# Mutating a minibinder against a bacterial COQ10 START domain protein

The target is a bacterial coenzyme Q-binding protein COQ10 START domain-containing protein.

Target sequence: MGHTRNHIVINAPYNIVFDISNQIERWTELFGKEYAKAEVLERKGNEITFRLTDEDGKSWVSKRWLHKDQKFAVASRHEPMFPFIYMKIAWFYVEEAEGIKMIWIQDFEMDPKFTKFTAEQIEGFINKHSQDNMKIFKEVIEEEAKQLAGKK

Starting binder: QTYDDFVDALDDAQEERATSPKEKEYFELRRKYKAERQALIDEAKRTGDLESFKRKLKALQKEFYKDLEKYGLPSIPFVRSSVERNVEALR

Predicted structure:
Amino acid sequence: MGHTRNHIVINAPYNIVFDISNQIERWTELFGKEYAKAEVLERKGNEITFRLTDEDGKSWVSKRWLHKDQKFAVASRHEPMFPFIYMKIAWFYVEEAEGIKMIWIQDFEMDPKFTKFTAEQIEGFINKHSQDNMKIFKEVIEEEAKQLAGKK
Amino acid sequence: QTYDDFVDALDDAQEERATSPKEKEYFELRRKYKAERQALIDEAKRTGDLESFKRKLKALQKEFYKDLEKYGLPSIPFVRSSVERNVEALR
Repeated sequence: MGHTRNHIVINAPYNIVFDISNQIERWTELFGKEYAKAEVLERKGNEITFRLTDEDGKSWVSKRWLHKDQKFAVASRHEPMFPFIYMKIAWFYVEEAEGIKMIWIQDFEMDPKFTKFTAEQIEGFINKHSQDNMKIFKEVIEEEAKQLAGKK
Repeated sequence: QTYDDFVDALDDAQEERATSPKEKEYFELRRKYKAERQALIDEAKRTGDLESFKRKLKALQKEFYKDLEKYGLPSIPFVRSSVERNVEALR
């Protein structure tokens, strides 16, 4: 069983932070080297069904629920994807004096047949990857917030 | 050991479980693409010709993502950030 928690403070208004970070079609730009395509398949209320495809052509479908008024979003894969038994994702947004603390939580469990890495090693990979991507989110979101403010 | 090593291990575990001809063909297509992409990277490292690399990579990706449609995956348009990230890998 694995658990990761990472955060970054983004100096921008909450509405901008939440809206841009959840623009799934832009995840090819926002998630560094990870996605070749991010495609929304269906929007139904606060529920988004979407497909991610990495640069090696691996593809999967996920669901995401946006709770903008409550300042969080949750996601899970539509189907289990071996060797993950599950991967549950929560993003929280906490207002602070210097901006919005964006918090990423992943809870996962690997199939016992997957023995190449321990849960602790996998946590380390996910933590580093999340921290690197959160820096990109911060840069893009803060820049767009400046541009939007300048257009007023 | 890196996040990319973890992703490769995930891919290997998934491929090991492929049993149908369609699943095996899908993984073979991905392996062919990865090999061709690596060959372009290696060529670019030898020649230093980044413009040729960008052009060849874009063409390779267009054809690969078109071929993925056979397996129920939507066509993936070329994205500029993907090419830039692969060029950065040459540094």

Every structure and binding outcome here is computed rather than measured.

## p.Arg17Asp + p.Leu68Lys

Binder Arg17, in helix 1, rests against target Phe82, while Leu68, in helix 3, grazes target Gly57. What is your call: keep, cut, or indifferent?

Cut; predicted binding worsens. Asp17 still meets target Phe82 and Lys68 brushes target Gly57 and Ser59, but the binder shifts, losing hydrogen bonds to target Asp56 and Lys37. Either mutation could be responsible.

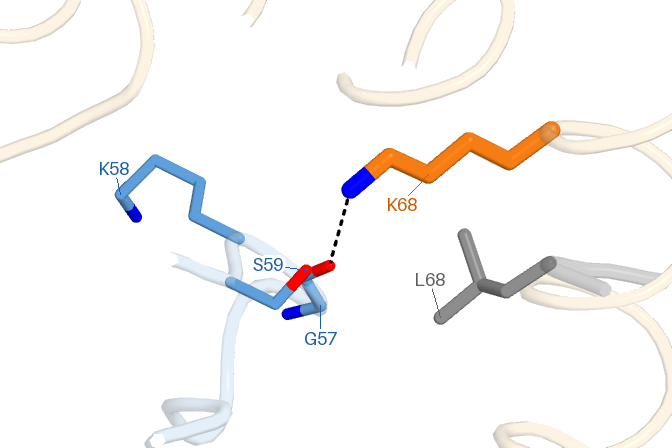
The p.Leu68Lys site, with the old side chain gray, the new one orange, and target Gly57, Lys58 and Ser59 blue. Only one of the repeated predictions is pictured each time, with dashes for its possible hydrogen bonds; the text goes by what most predictions agree on, which may be fewer bonds.

## p.Ser75Glu

Binder loop residue Ser75 hydrogen-bonds through its backbone to target Lys37. Is this variant worse at binding than the incumbent?

No, it is predicted to be about equivalent. Glu75 keeps the bond, and its added charge brings no evident benefit.

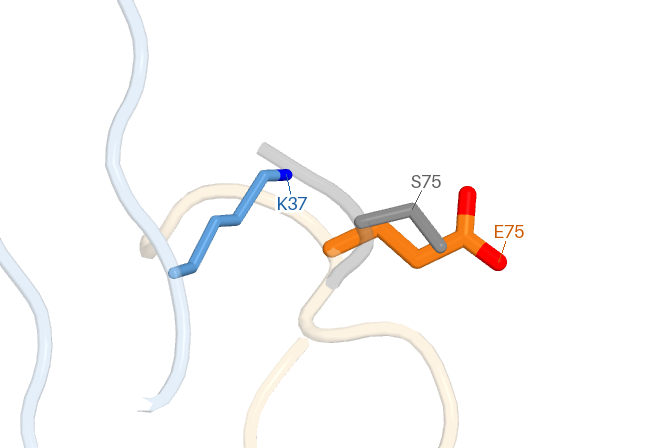
The p.Ser75Glu mutation beside target Lys37.

## p.Thr2Tyr + p.Arg17Met

Thr2, in the binder's opening loop, skims target Phe125; binder Arg17 lies against target Phe82. Does this pair raise, lower, or preserve binding?

It sharply lowers predicted binding. The binder cannot be placed reliably, so contacts offer no explanation, and neither mutation can be singled out.

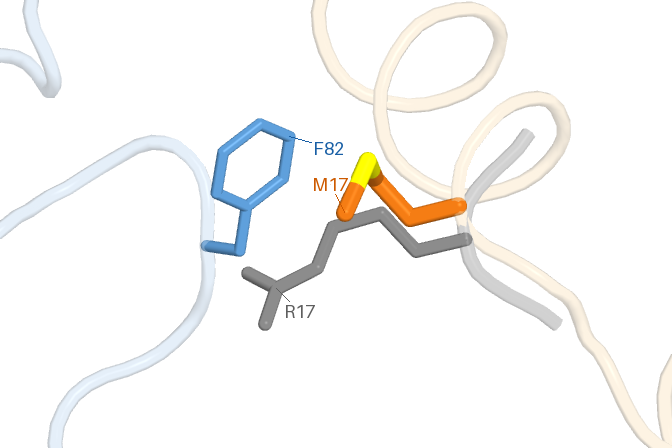
The p.Arg17Met site with target Phe82.

## p.Phe6Asp

Phe6, in binder helix 1, nestles among target Phe84, Met110, Phe114, Phe117, Ile122 and Phe125. Would you keep aspartate here, cut it, or shrug?

Cut it; modelled binding is far worse, with no dependable placement. Burying a small, charged group in this hydrophobic pocket is probably costly.

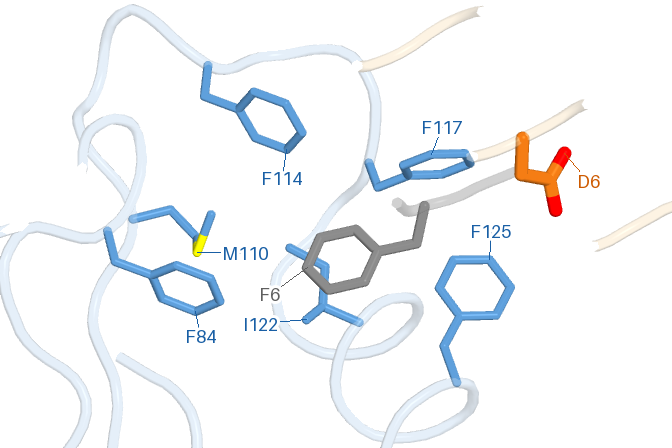
The p.Phe6Asp variant laid onto the incumbent's pose, among target residues including Phe84, Phe114 and Phe125.

## p.Pro74Glu + p.Ile76Phe

In the binder's loop, Pro74 touches target Glu39 and Arg51, and Ile76 touches target Ala36, Lys37 and Thr53. Does this variant bind less well than the incumbent?

No, the prediction is about level. Glu74 has no lasting contact, Phe76 retains target Lys37 and Thr53, and binder Arg37 gains a salt bridge to target Glu55. Gains and losses may cancel.

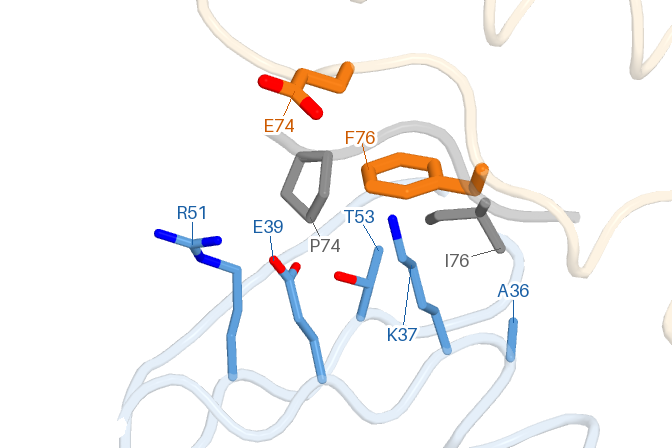
The p.Pro74Glu + p.Ile76Phe pair with target Ala36, Lys37, Glu39, Arg51 and Thr53.

## p.Asn86His

Asn86, in binder helix 4, has no consistent partner on the target. Will histidine raise, lower, or preserve binding?

It raises predicted binding, and this variant becomes the incumbent. His86 and binder Tyr33 now hydrogen-bond to target Glu55, which also pairs with binder Arg37, while binder Val79 meets target Ala36. Histidine's longer reach may help organize a polar network around the glutamate.

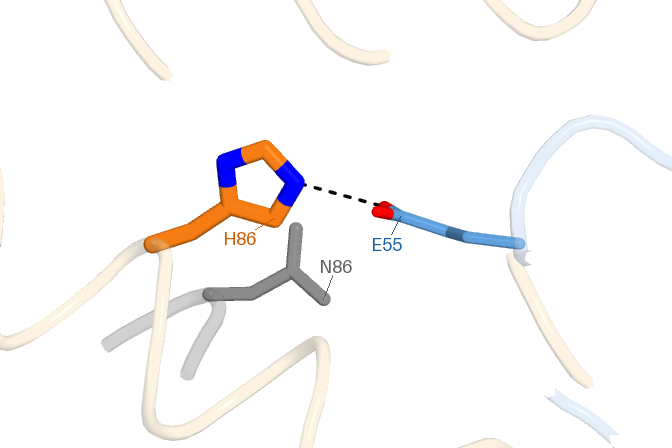
The p.Asn86His mutation with target Glu55.

## p.Tyr33His

Tyr33, in binder helix 2, hydrogen-bonds to target Glu55. Keep, cut, or indifferent?

Cut; computed binding weakens. His33 only grazes target Asp56, and binder Arg37 loses its salt bridge to target Glu55. The shorter side chain probably cannot reach where the tyrosine hydroxyl does.

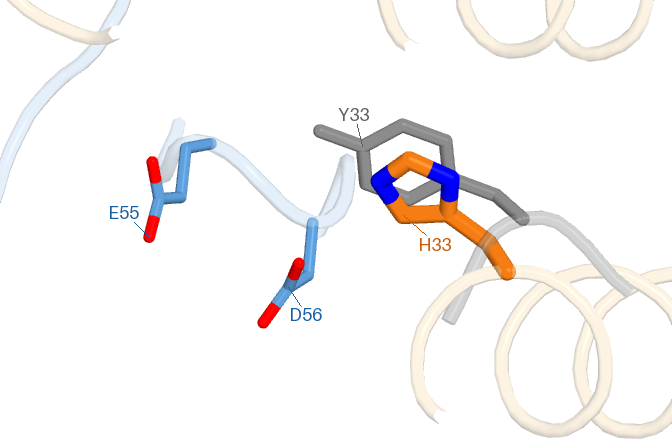
The p.Tyr33His mutation near target Glu55 and Asp56.

## p.Ser81Thr

Ser81, in binder helix 4, sits against target Lys33. Is the threonine variant a poorer binder than the incumbent?

Yes, it is predicted to be worse. Thr81 lightly touches target Thr28 and Glu29, and binder Tyr33 loses its bond to target Glu55. The extra methyl group may disturb how the helix sits.

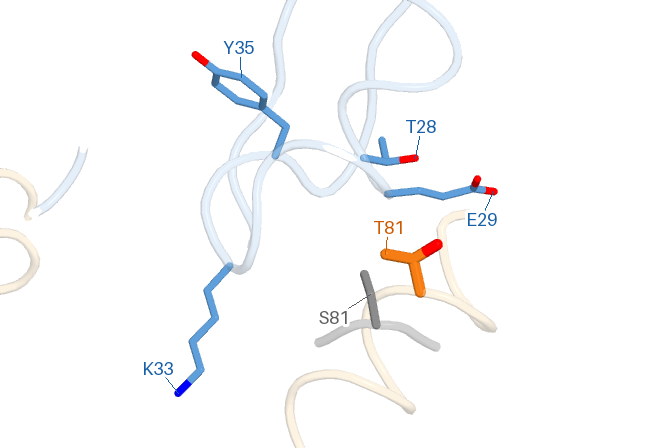
The p.Ser81Thr site with target Thr28, Glu29, Lys33 and Tyr35.

## p.Asp11Glu + p.Tyr33Trp

Asp11, in binder helix 1, forms a salt bridge with target Lys58 but lies near target Asp56; binder Tyr33 bonds to target Glu55. Does binding rise, fall, or hold?

Predicted binding falls. Glu11 loses the bridge and sits near the negative charges of target Asp54 and Asp56, while Trp33 finds no stable partner. Repulsion and the lost bonds could both contribute.

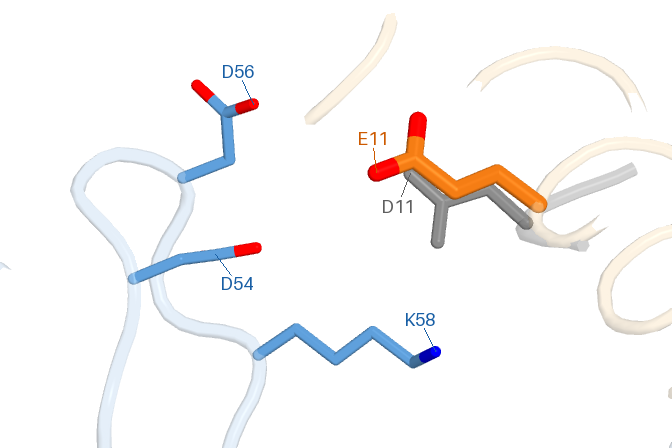
The p.Asp11Glu mutation with target Asp54, Asp56 and Lys58.

## p.Phe6Tyr + p.Ala13Gly

Binder Phe6 fills the hydrophobic pocket, and Ala13, along the same helix, touches target Phe82, Pro83 and Phe114. Your call on this pair: keep, cut, or indifferent?

Cut; expected binding drops steeply, and no trustworthy arrangement emerges. Tyrosine adds polarity and glycine can loosen a helix, but this variant cannot separate their effects.

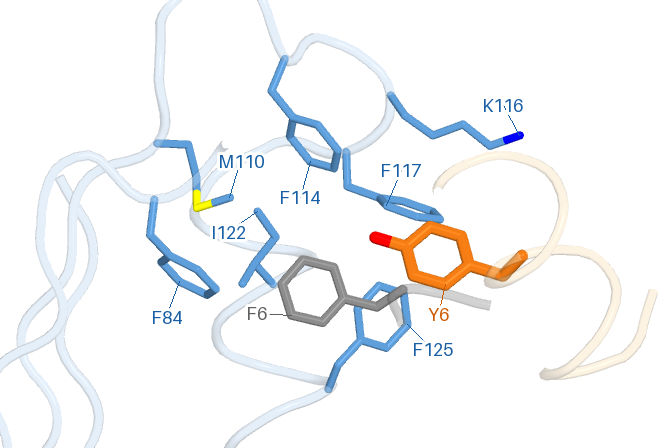
The p.Phe6Tyr mutation laid onto the incumbent's pose, with target residues including Phe84, Phe114 and Phe117.

## p.Phe6Tyr

Now binder Phe6, surrounded by the target's nonpolar side chains, changes alone. Is this variant worse than the incumbent?

Yes, predicted binding is far worse. Tyr6 retains target Phe117, Ile122 and Phe125 but loses Phe84, Met110 and Phe114. As with aspartate, the pocket seems to reject a polar group; it may also lack room for the hydroxyl.

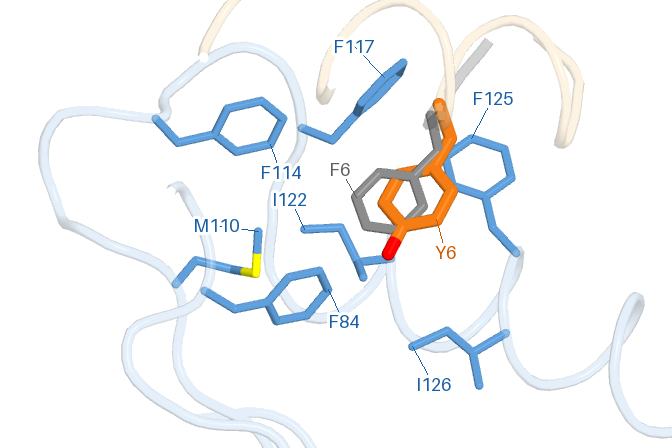
The p.Phe6Tyr mutation among target residues including Met110, Phe117, Ile122 and Phe125.

## p.Gln14Met + p.Val79Asn

Gln14, in binder helix 1, hydrogen-bonds to the backbone of target Phe82; binder loop residue Val79 leans on target Ala36. Do these mutations raise, lower, or preserve binding?

They greatly raise predicted binding, and both join His86 in the new incumbent. Met14 lies against target Lys58, while Asn79 keeps the contact with target Ala36 and hydrogen-bonds to the target backbone at Thr28 and Ala36. Binder Asp4 also gains a salt bridge to target Lys33. The new amide plausibly anchors the loop, though the credit belongs to the pair.

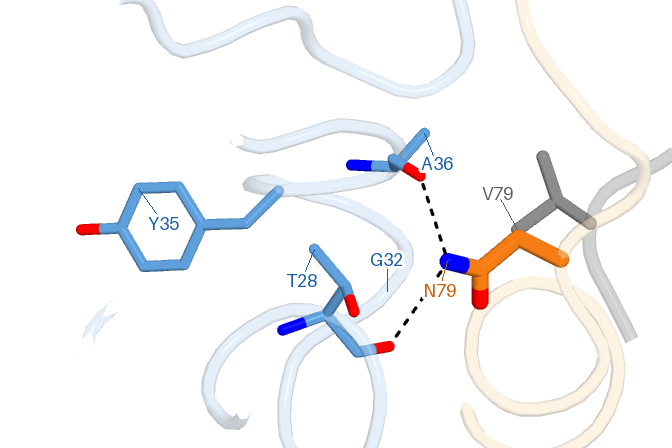
The p.Val79Asn mutation with target Thr28, Gly32, Tyr35 and Ala36.

## p.Arg17Gln

Binder Arg17 still rests on target Phe82. Should we keep glutamine, cut it, or be indifferent?

Indifferent; modelled binding is about flat, so arginine stays. Gln17 makes the same contact, suggesting that positive charge is dispensable here.

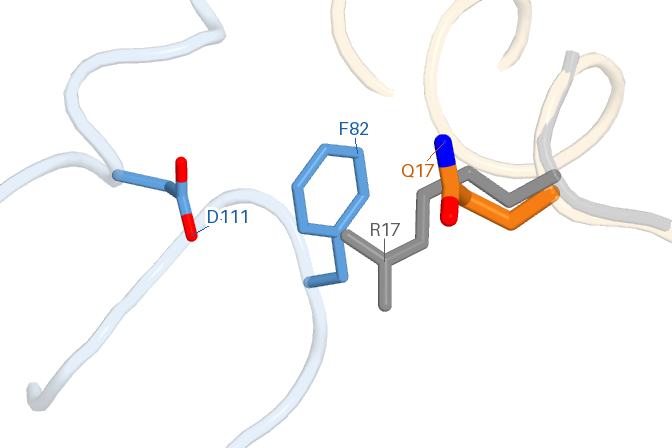
The p.Arg17Gln site with target Phe82 and Asp111.

## p.Gln1Ser + p.Asn79Met

Gln1, at the binder's tip, touches target Phe117 and Phe125; binder Asn79 bonds to the target backbone at Thr28 and Ala36. Does this variant bind worse than the incumbent?

Yes, far worse in the prediction. Ser1 makes no lasting contact, and Met79 touches target Ala36 without the hydrogen bonds. Binder Asp4 also loses its salt bridge. This fits an anchoring role for Asn79, although losing Gln1 may matter too.

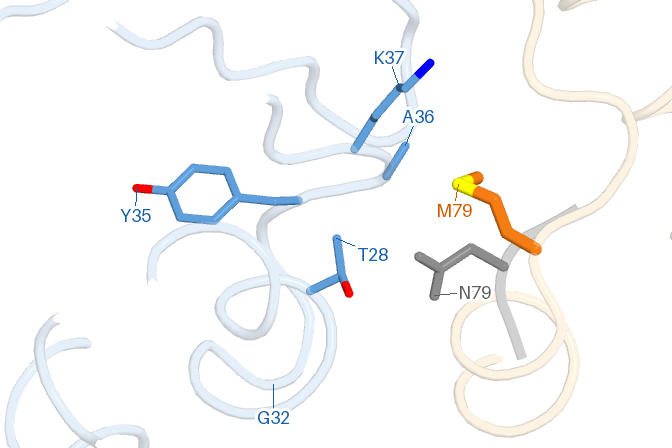
The p.Asn79Met mutation with target Thr28, Gly32, Tyr35, Ala36 and Lys37.

## p.Pro74Glu

In the incumbent's loop, Pro74 no longer has a steady target partner. Does glutamate raise, lower, or preserve binding?

It greatly lowers computed binding. Glu74 brushes target Lys37 and Glu39, binder Asn79 trades its bond to the backbone of target Ala36 for one to Tyr35, and binder Ser81 loses its bond to target Leu30. Proline may hold this loop in shape. Since the same mutation is tolerated alongside p.Ile76Phe in the starting design, that role would depend on the surrounding sequence.

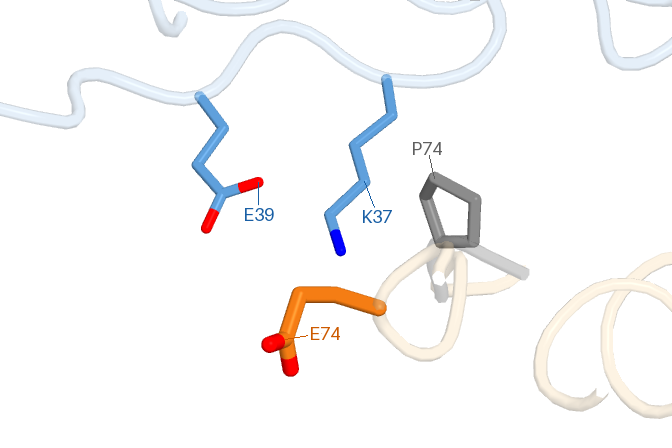
The p.Pro74Glu site near target Lys37 and Glu39, with the incumbent laid onto the variant's pose.

## p.Ser75Gly

Binder Ser75 still offers a backbone hydrogen bond to target Lys37. What do you say to glycine: keep, cut, or indifferent?

Cut; predicted binding is much weaker. Gly75 keeps the bond, so the local contact does not explain the drop, but binder Tyr26 loses its hold on target Asp56, Gly57 and Lys58. With glutamate tolerated here in the starting design, glycine's flexibility is a plausible cause.

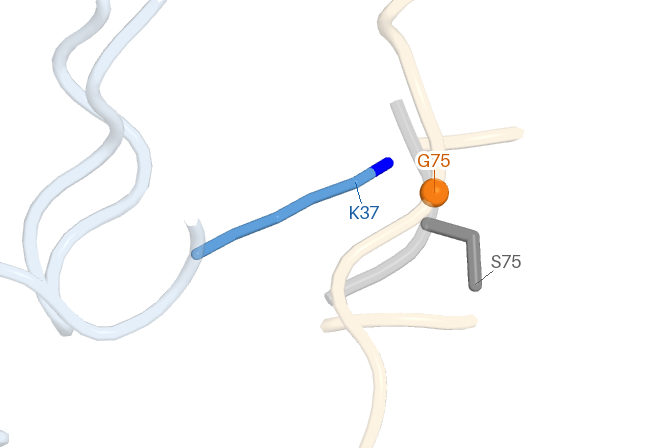
The p.Ser75Gly mutation beside target Lys37.

## p.Gln14Met + p.Val79Asn + p.Asn86His

The best design overall carries these three mutations and is predicted to bind far better than the starting binder, through a confidently modelled interface.

Final sequence: QTYDDFVDALDDAMEERATSPKEKEYFELRRKYKAERQALIDEAKRTGDLESFKRKLKALQKEFYKDLEKYGLPSIPFNRSSVERHVEALR

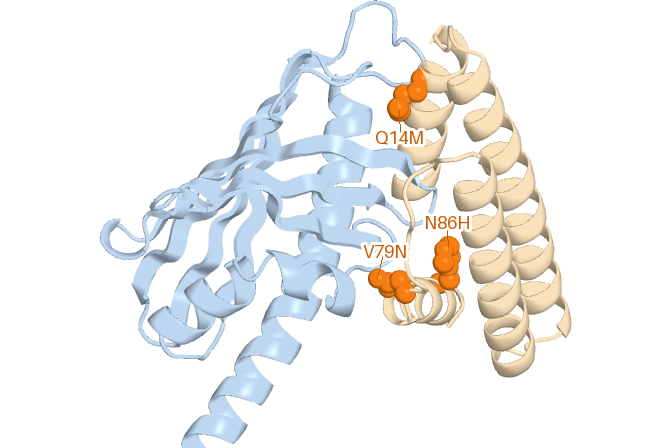
The whole complex, with the target pale blue, the binder pale orange, and the side chains of p.Gln14Met + p.Val79Asn + p.Asn86His as orange spheres.

So what does this target want from a binder? On its hydrophobic face, the predictions favor phenylalanine at binder position 6, with nonpolar Ala9, Leu10 and Ala13 alongside. Around target Glu55 and Asp56, they favor hydrogen-bond donors and positive charge, as supplied by binder His86, Tyr26 and Arg37. The target backbone from Thr28 to Ala36 appears to suit compact polar partners: binder Asn79, introduced together with Met14, and Ser81.

The predictions also favor retaining binder Tyr33, Pro74 and Ser75 in this design, whereas position 17 tolerates glutamine. They argue against polar groups at position 6, branching at 81, and mutations likely to loosen the loop leading to Asn79.